# Side-chain changes in a minibinder for a virion structural protein

The target is a virion structural protein.

Target sequence: MSMTPINYNLVVKELSNGLVALDSDEAKRLNFRPGLDLSEFRTIRYGAGRQRGVTAHAVDMAAKHRGSVLYLVHAVALRDEVVEKFHAKASGDGWLTVHSGYLPENWQNATGSGLSGYEKFSLVIVDEAGFFFNKFSFDKIYRSLADVVTPDVVIHLIN

Starting binder sequence: RDEIHRLKRIPAPEEEWERRAREARALAERIVARHAAASGASEEELERRLERVRIERSPAPGGDLILQLIIVL

Structure prediction before any mutation:
């Protein structure tokens, strides 16, 4: 019996319909502090259980992204898996930054750059997000993200 | 110990690789210096972190190269 592959691109498309632009009238009226606006307006959450191909999807999405990608992992083994999978992919124009995220301040130093300077992240992926946020404070992570992301960032919490 | 891995696909004339590798090293040195200053690191610690910066070259599908910059903080 074969398993039907999960179409994560459709999942992302449907969940993205709920995103709120940070410069919208709604975001301005609610006026959430930096970081809370990201968790409330720019974050989508999905996954289908273990070994359902979500990491392969995430790496493919990162490789195709036009802009700088921050890929957060909780463990060295997952970092090595992500890097290995990236080597097999066609890529877009940006940088993929993979970070095991021990201290939030390290992300400010991880801001991507083009040839002439630093470039903020427009895609953030937290892989195995349950394990990641068991290890790192959700609030501290999001406060730190606020300093290093573009206004149009999308943050993916995947399991 | 945190490691930052940055990866970018580079079109493959060798002159482009050499240029991109020089730029990546300069960026890494700037990142390391900024982190060392923020953490109050000694000159000796800064030198050790700079020595750990690595740039690796790997093939990619379609004849491009992958530049992998590894920074240990």
């Amino acid at each position: 019996m074969s398993m039907t592959p999960i179409n994560y691109n459709l999942v992302v498309k449907e969940l993205s319909n709920g995103l709120v632009a940070l410069d919208s009238d709604e975001a301005k009226r609610l006026n959430f502090r930096p970081g809370l606006d990201l968790s409330e307006f720019r974050t989508i959450r999905y996954g289908a259980g273990r070994q359902r191909g979500v990491t392969a999807h995430a790496v493919d999405m990162a490789a195709k992204h036009r802009g700088s990608v921050l890929y957060l992992v909780h463990a060295v083994a997952l970092r090595d898996e992500v890097v290995e999978k990236f080597h097999a992919k066609a890529s877009g124009d940006g940088w993929l930054t993979v970070h095991s995220g021990y201290l939030p301040e390290n992300w400010q130093n991880a801001t991507g750059s083009g040839l002439s300077g630093y470039e903020k992240f427009s895609l953030v992926i937290v892989d195995e997000a349950g394990f990641f946020f068991n290890k790192f404070s959700f609030d501290k992570i999001y406060r730190s993200l606020a300093d290093v992301v573009t206004p149009d960032v999308v943050i993916h919490l995947i399991n | 110990r945190d490691e930052i891995h940055r990866l970018k696909r580079i079109p493959a004339p060798e002159e482009e690789w050499e240029r991109r590798a020089r730029e990546a090293r300069a960026l890494a040195e700037r990142i390391v210096a900024r982190h060392a200053a923020a953490s109050g690191a000694s000159e000796e610690e800064l030198e050790r972190r700079l020595e750990r910066v690595r740039i690796e070259r790997s093939p990619a599908p379609g004849g491009d190269l992958i530049l992998q910059l590894i920074i240990v903080l």

All structures and effects described here are computational predictions for the binding interface, not measurements.

## Leu7 to Val and Pro59 to Ile

The binder's Leu7, in its first strand, rests against the target's Val83 and Phe86 and pairs backbones with target Leu96. Pro59, in the second strand, grazes target His87. With Val and Ile in their places, predicted affinity falls. The mutant has no reliable placement; valine may be too short for this hydrophobic patch, though either change could be responsible.

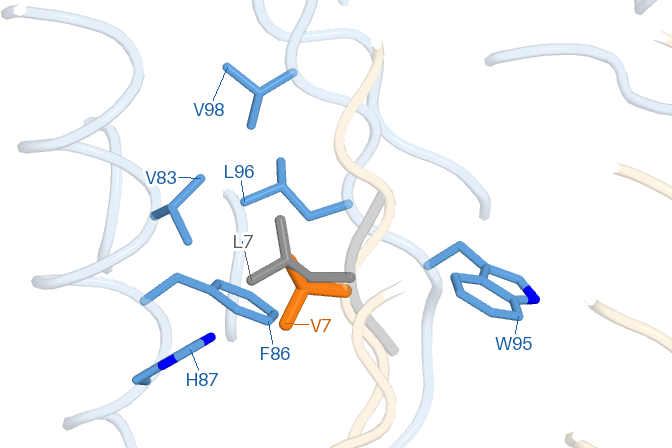
Leu7 to Val near target Val83, Phe86 and Leu96, with the old side chain gray, the new one orange and target residues blue. Throughout, dashed lines are the polar contacts of just the one model drawn; some don't hold up in repeat predictions, and the text doesn't count them.

## Glu3 to Gln and Ile66 to Lys

Glu3, in the first strand, forms a salt bridge with the target's Arg79, while Ile66, in the third, lies against target His87. By the model's reckoning, this mutant is a far weaker binder than the working design. Its position is uncertain. Both changes make the binder more positive, which may be unwelcome near Arg79.

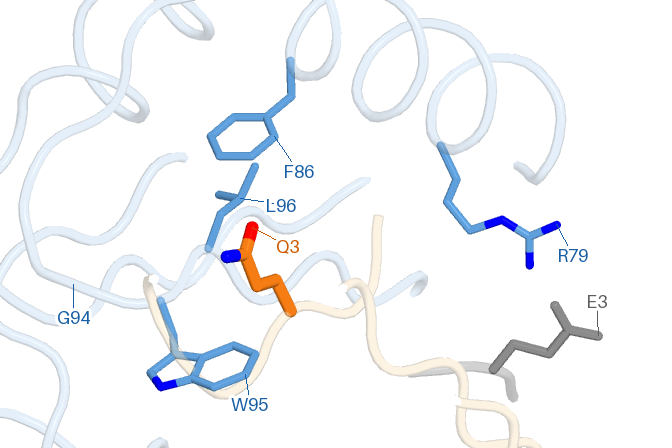
Glu3 to Gln, overlaid on the earlier pose, with target Arg79.

## Arg6 to Ile and Arg9 to Asn

In the first strand, Arg6 lies across the target's Trp95 and Thr97, and Arg9 touches target Ala90 and hydrogen-bonds to the Lys89 backbone. Versus the working design, the mutant is predicted to bind about equally well. Ile6 keeps the same partners, suggesting that packing matters more here than charge. Asn9 bonds to the target's Gly92 backbone instead. Neither change is kept.

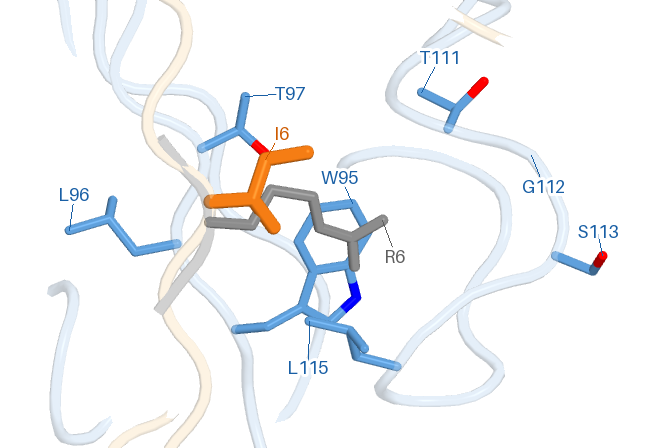
Arg6 to Ile beside target Trp95 and Thr97.

## Glu3 to Asp and Ile66 to Leu

These conservative changes alter the binder residues that meet the target's Arg79 and His87, respectively. When they are introduced, computed affinity drops sharply. No dependable pose emerges. Charge and hydrophobicity are preserved, so side-chain length or branching may matter at one or both sites.

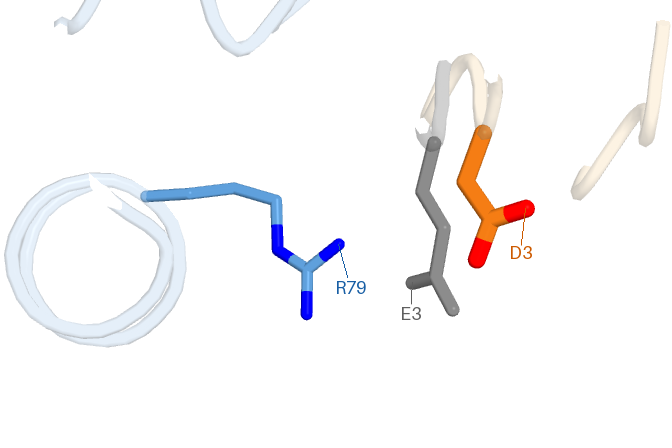
Glu3 to Asp beside target Arg79.

## Glu3 to Thr and Ile4 to Gly

Next to Glu3 and its salt bridge, the binder's Ile4 contacts the target's His99 and Ala110. The model rates this mutant far below the working design and cannot place it with confidence. Threonine lacks the charge, while glycine removes a packing group and probably loosens the strand.

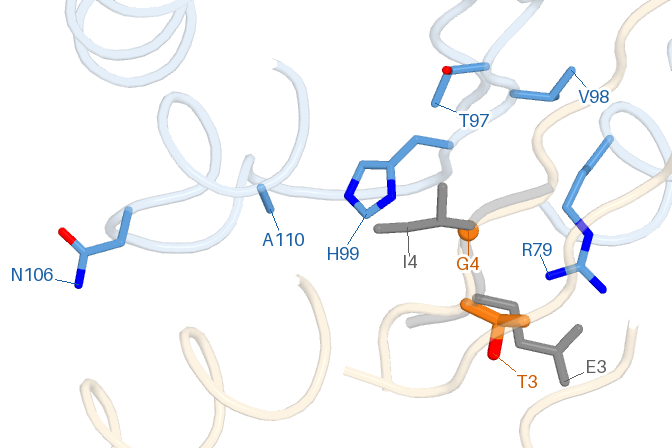
Ile4 to Gly and Glu3 to Thr near target Arg79, His99 and Ala110.

## Ser58 to Gln and Leu67 to Glu

Ser58, in the second strand, brushes the target's His87; Leu67, in the third, leans on target Trp95. Against the working design, the mutant is expected to bind much worse. Its pose is unresolved, but a carboxylate is plausibly a poor substitute for leucine against an indole ring.

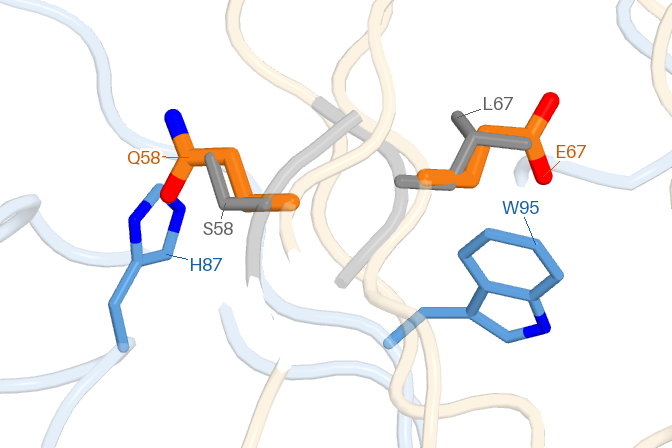
Ser58 to Gln and Leu67 to Glu with target His87 and Trp95.

## Ile31 to Tyr and Pro61 to Arg

Ile31, on the first helix, touches the target's Asn109, and Pro61, in a loop, touches target Ala88. With Tyr and Arg substituted, predicted affinity falls steeply. No convincing complex is found. Crowding by the larger side chains and loss of proline's rigidity are both possible causes.

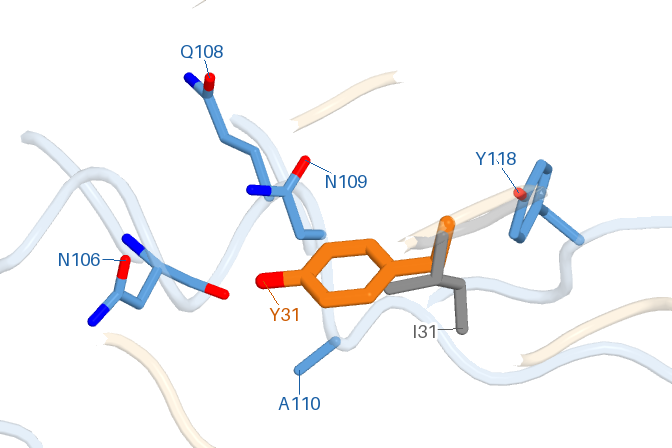
Ile31 to Tyr, overlaid on the earlier pose, near target Asn106, Asn109 and Ala110.

## Asp2 to Ser and His35 to Asp

Asp2, in the first strand, and His35, on the first helix, both hydrogen-bond to the target's Asn106. They also touch target Tyr102 and Asn109, respectively. By the model's reckoning, the mutant is a stronger binder, and it becomes the working design.

Ser2 meets target Ser100, and Asp35 only skims the surface. The binder shifts, bringing its Ile4 against target Pro104 and Trp107 while giving up the Glu3 salt bridge and the packing of Ile66 and Leu67. The smaller residues may permit a better hydrophobic fit, though their contributions cannot be separated.

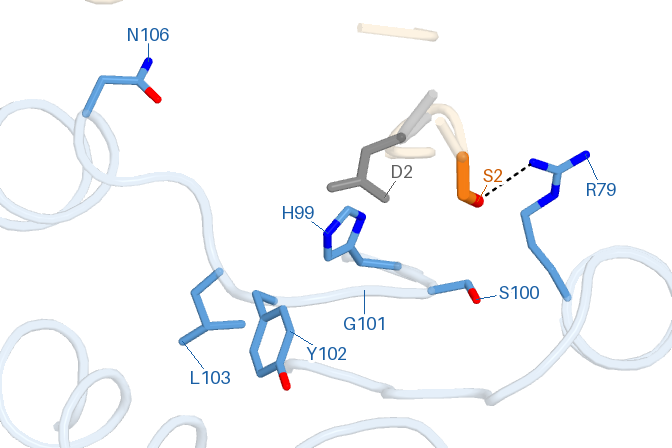
Asp2 to Ser near target Ser100, Tyr102 and Asn106.

## Glu3 to Asp and His5 to Glu

Glu3 now only grazes the target. His5, in the same strand, lies against the target's Arg79 and Val83 and pairs backbones with target Val98. Versus the working design, the mutant is predicted to bind far worse. It has no trustworthy pose. Although glutamate could complement Arg79, it may replace the ring's packing poorly.

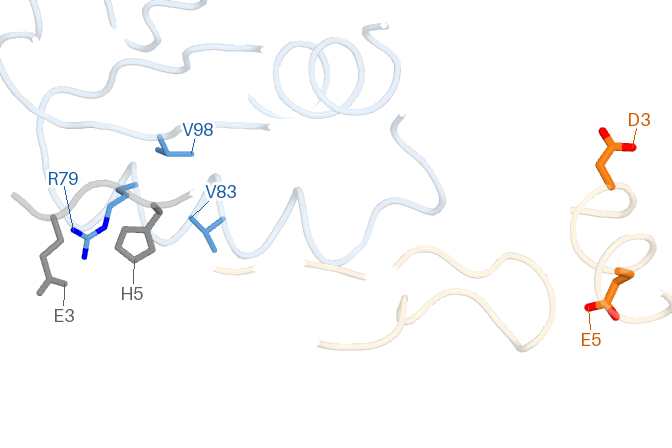
His5 to Glu and Glu3 to Asp, overlaid on the earlier pose, with target Arg79, Val83 and Val98.

## Glu3 to Asp and Ala38 to Val

Glu3 lightly touches the target's Arg79, Val98 and His99, and Ala38, on the first helix, brushes target Asn106. When Asp and Val replace them, computed affinity declines. Asp3 does form a salt bridge with Arg79, but Val38 makes no lasting contact, and the binder's Ile4 leaves target Pro104 and Trp107. The ion pair apparently does not repay the lost packing.

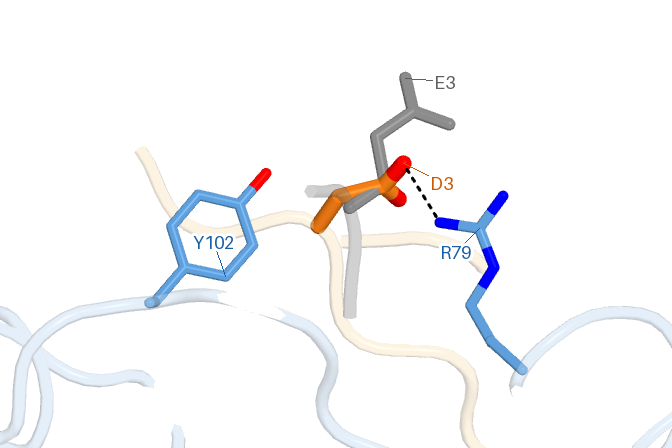
Glu3 to Asp with target Arg79 and Tyr102.

## Ala60 to Tyr and Ile70 to Thr

Ala60, in the second strand, has no persistent target contact, whereas Ile70, in the third, rests on the target's His87. The model judges this mutant much weaker than the working design. Its placement is doubtful. Threonine offers less nonpolar surface, and tyrosine may be hard to accommodate.

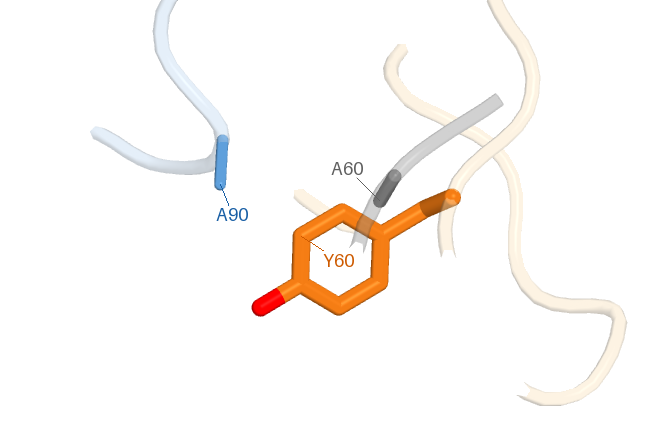
Ala60 to Tyr, overlaid on the earlier pose, near target Ala90.

## Arg6 to Ile and Glu47 to Arg

Arg6 now contacts the target's Trp95, Thr97 and Tyr118 and hydrogen-bonds to its Gly117 backbone. Glu47, on the second helix, makes no steady contact. Compared with the working design, the mutant is expected to bind better, and both changes are carried forward.

Ile6 keeps the packing without the hydrogen bond, and Arg47 stays off the target. The pose shifts: Glu3 regains its salt bridge, and the binder's Leu27 and Ile31 reach target Tyr118 and Trp107, respectively. A nonpolar residue plausibly suits these aromatic surroundings, but the earlier Ile6 mutant showed no gain, so the new pose or Arg47 may matter too.

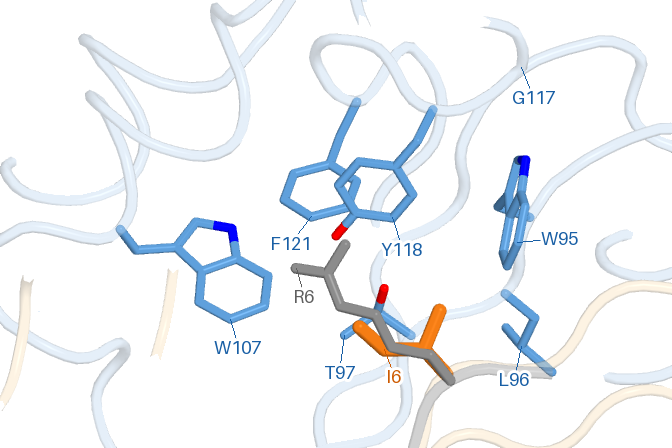
Arg6 to Ile among target Trp95, Thr97, Trp107 and Tyr118.

## Lys8 to Phe and Ala38 to Asn

Lys8, in the first strand, lies on the target's Trp95 and engages target Asp93 through a salt bridge and a backbone hydrogen bond. Ala38 grazes target Asn106. With both changes, predicted affinity plunges. The pose is uncertain, but phenylalanine can supply neither polar interaction, a likely cost.

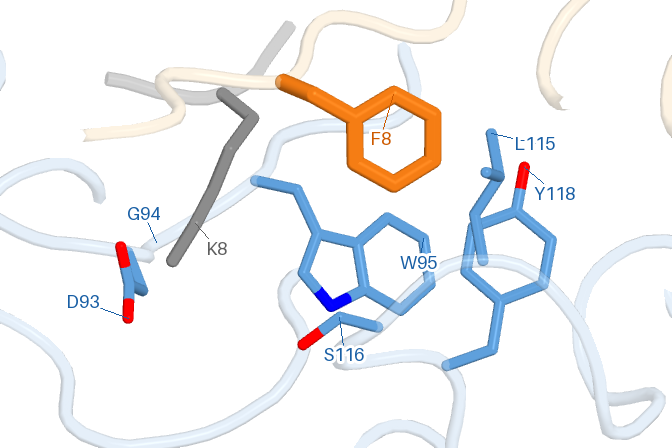
Lys8 to Phe beside target Asp93 and Trp95.

## Lys8 to Tyr and Ala24 to Leu

Lys8, the partner of target Asp93 and Trp95, changes here with Ala24, a first-helix residue without steady target contact. By the model's reckoning, the mutant is a far weaker binder. Tyr8 retains Trp95 but loses Asp93. Leu24 just reaches target Leu115, while the binder's Leu27 and Ile31 lose their aromatic partners. Both position 8 mutants suggest that lysine's amino group matters, though neither isolates it.

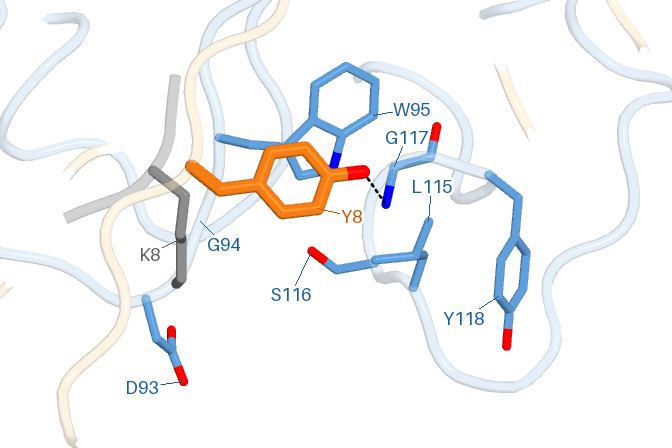
Lys8 to Tyr beside target Asp93 and Trp95.

## Ala38 to Leu and Leu67 to Gln

Ala38 and Leu67 make only glancing contact with the target's Asn106 and Trp95, respectively. Versus the working design, the mutant is predicted to bind much worse. Neither new residue holds a contact, and the binder moves, pulling its Ile4 off target Pro104 and Trp107. Ile4 also lost these partners in the Val38 mutant, so bulk at position 38 may disturb the fit.

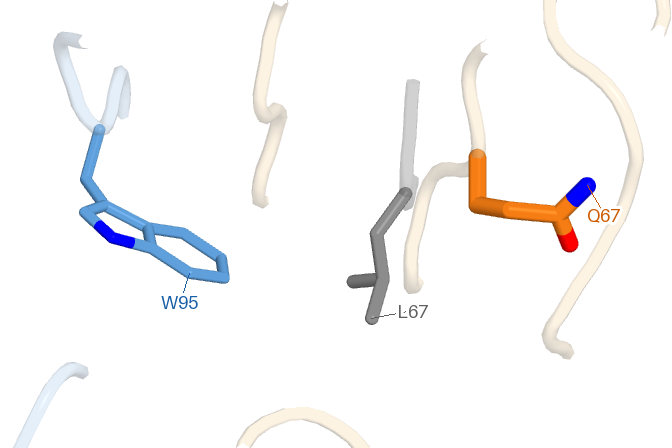
Leu67 to Gln near target Trp95.

## His5 to Ile and Leu7 to Phe

His5 now hydrogen-bonds to the target's Arg79, and both it and Leu7 touch target Val83. When Ile and Phe take their places, computed affinity falls sharply. No reliable pose results. Isoleucine cannot make the side-chain hydrogen bond, and phenylalanine may crowd the patch.

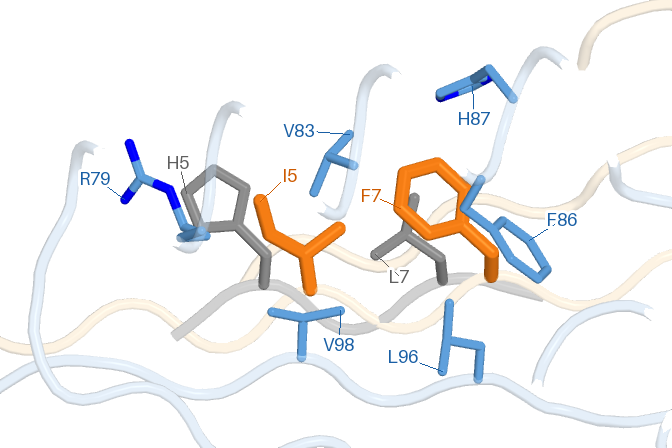
Leu7 to Phe and His5 to Ile with target Arg79, Val83 and Phe86.

## Ile66 to Pro and Gln68 to Ile

In the third strand, Ile66 again rests on the target's His87, and Gln68 skims target Val83 and His87. The model puts this mutant well below the working design, a large loss, with no credible placement. Proline lacks an amide hydrogen and may distort the binder's sheet.

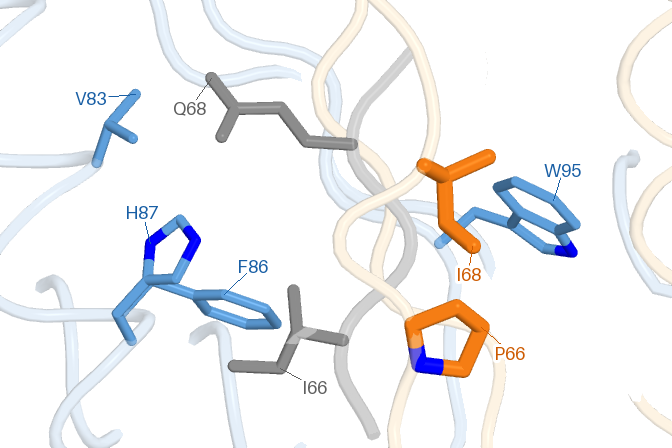
Ile66 to Pro and Gln68 to Ile, overlaid on the earlier pose, with target Val83 and His87.

## Leu7 to Phe and Ala38 to Asn

Leu7 sits against the target's Val83 and Phe86, while Ala38 barely reaches target Asn106. Relative to the working design, the mutant is expected to bind far worse. Asn38 stays peripheral. Phe7 keeps the backbone pairing and spreads onto target His87, Leu96 and Val98, but the binder's His5 loses Val83 and its hydrogen bond to Arg79. The ring may gain contact at its neighbor's expense, although Asn38 could share the blame.

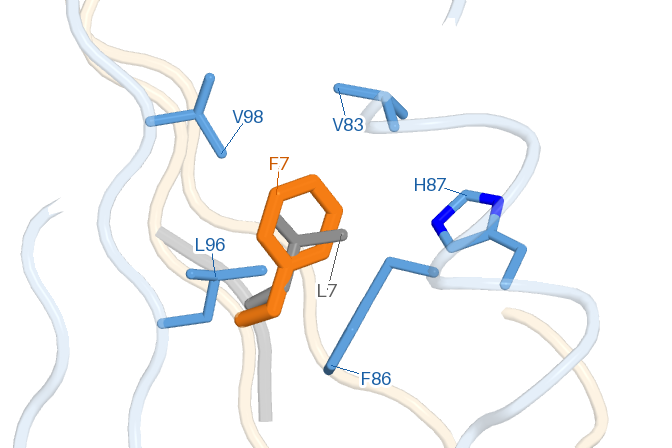
Leu7 to Phe among target Val83, Phe86, His87, Leu96 and Val98.

## Ile6 to Met and Leu27 to Phe

Ile6 touches the target's Trp95, Thr97 and Tyr118, and Leu27, on the first helix, touches target Leu115 and Tyr118. With Met and Phe installed, predicted affinity rises, and both are kept. Met6 trades Tyr118 for target Trp107, while Phe27 contacts target Trp107, Ala110 and Tyr118. The binder's Glu3 adds a backbone hydrogen bond to target His99. A flexible thioether and an aromatic ring probably fill this hydrophobic surface better together.

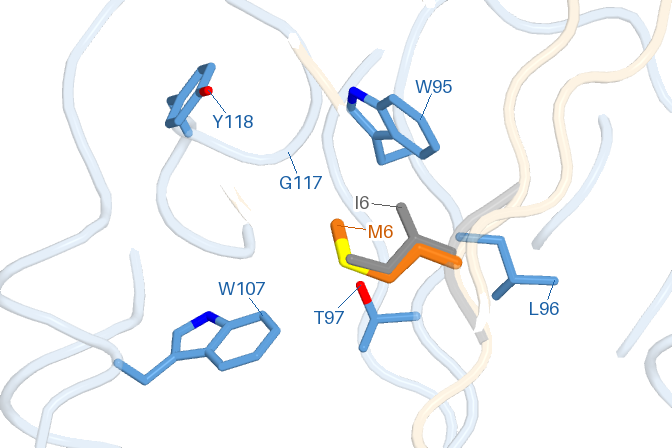
Ile6 to Met among target Trp95, Thr97, Trp107 and Tyr118.

## What the target asks of a binder

The last mutant is the best overall, with a confidently modelled interface and predicted binding far better than the start. It carries Asp2 to Ser, Arg6 to Met, Leu27 to Phe, His35 to Asp and Glu47 to Arg.

Final binder sequence: RSEIHMLKRIPAPEEEWERRAREARAFAERIVARDAAASGASEEELRRRLERVRIERSPAPGGDLILQLIIVL

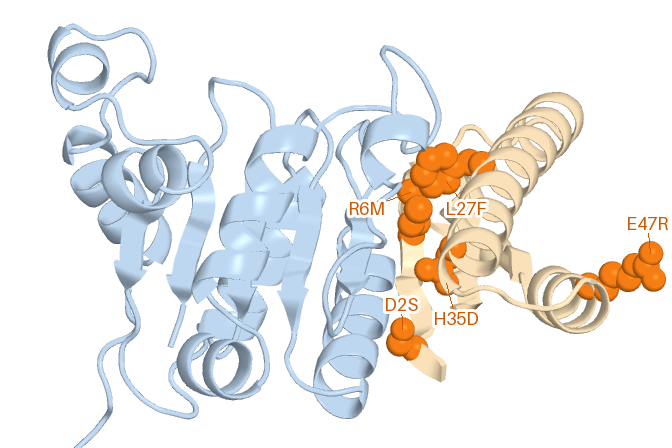
The final complex, with the target pale blue, the binder pale orange and side chains that differ from the start as orange spheres.

The predictions favor a binder strand that pairs with the target's Leu96 and Val98 through binder positions 7 and 5. On one side, they favor Glu3 and His5 against target Arg79, and a medium-sized Leu7 against target Val83 and Phe86. On the other, the binder's nonpolar Ile4, Met6, Phe27 and Ile31 gather around target Trp107, and Lys8 reaches target Trp95 and Asp93. In the third strand, Ile66 and Leu67 cover target His87 and Trp95.

Because changes came in pairs, the cautions are tentative. The predictions disfavor aromatic residues at binder position 8, Val or Phe at 7, larger side chains at 38, polar residues at 67, and replacing Glu3, His5 or Ile66. Above all, they argue against gaining a salt bridge at the cost of packing around the target's Trp107.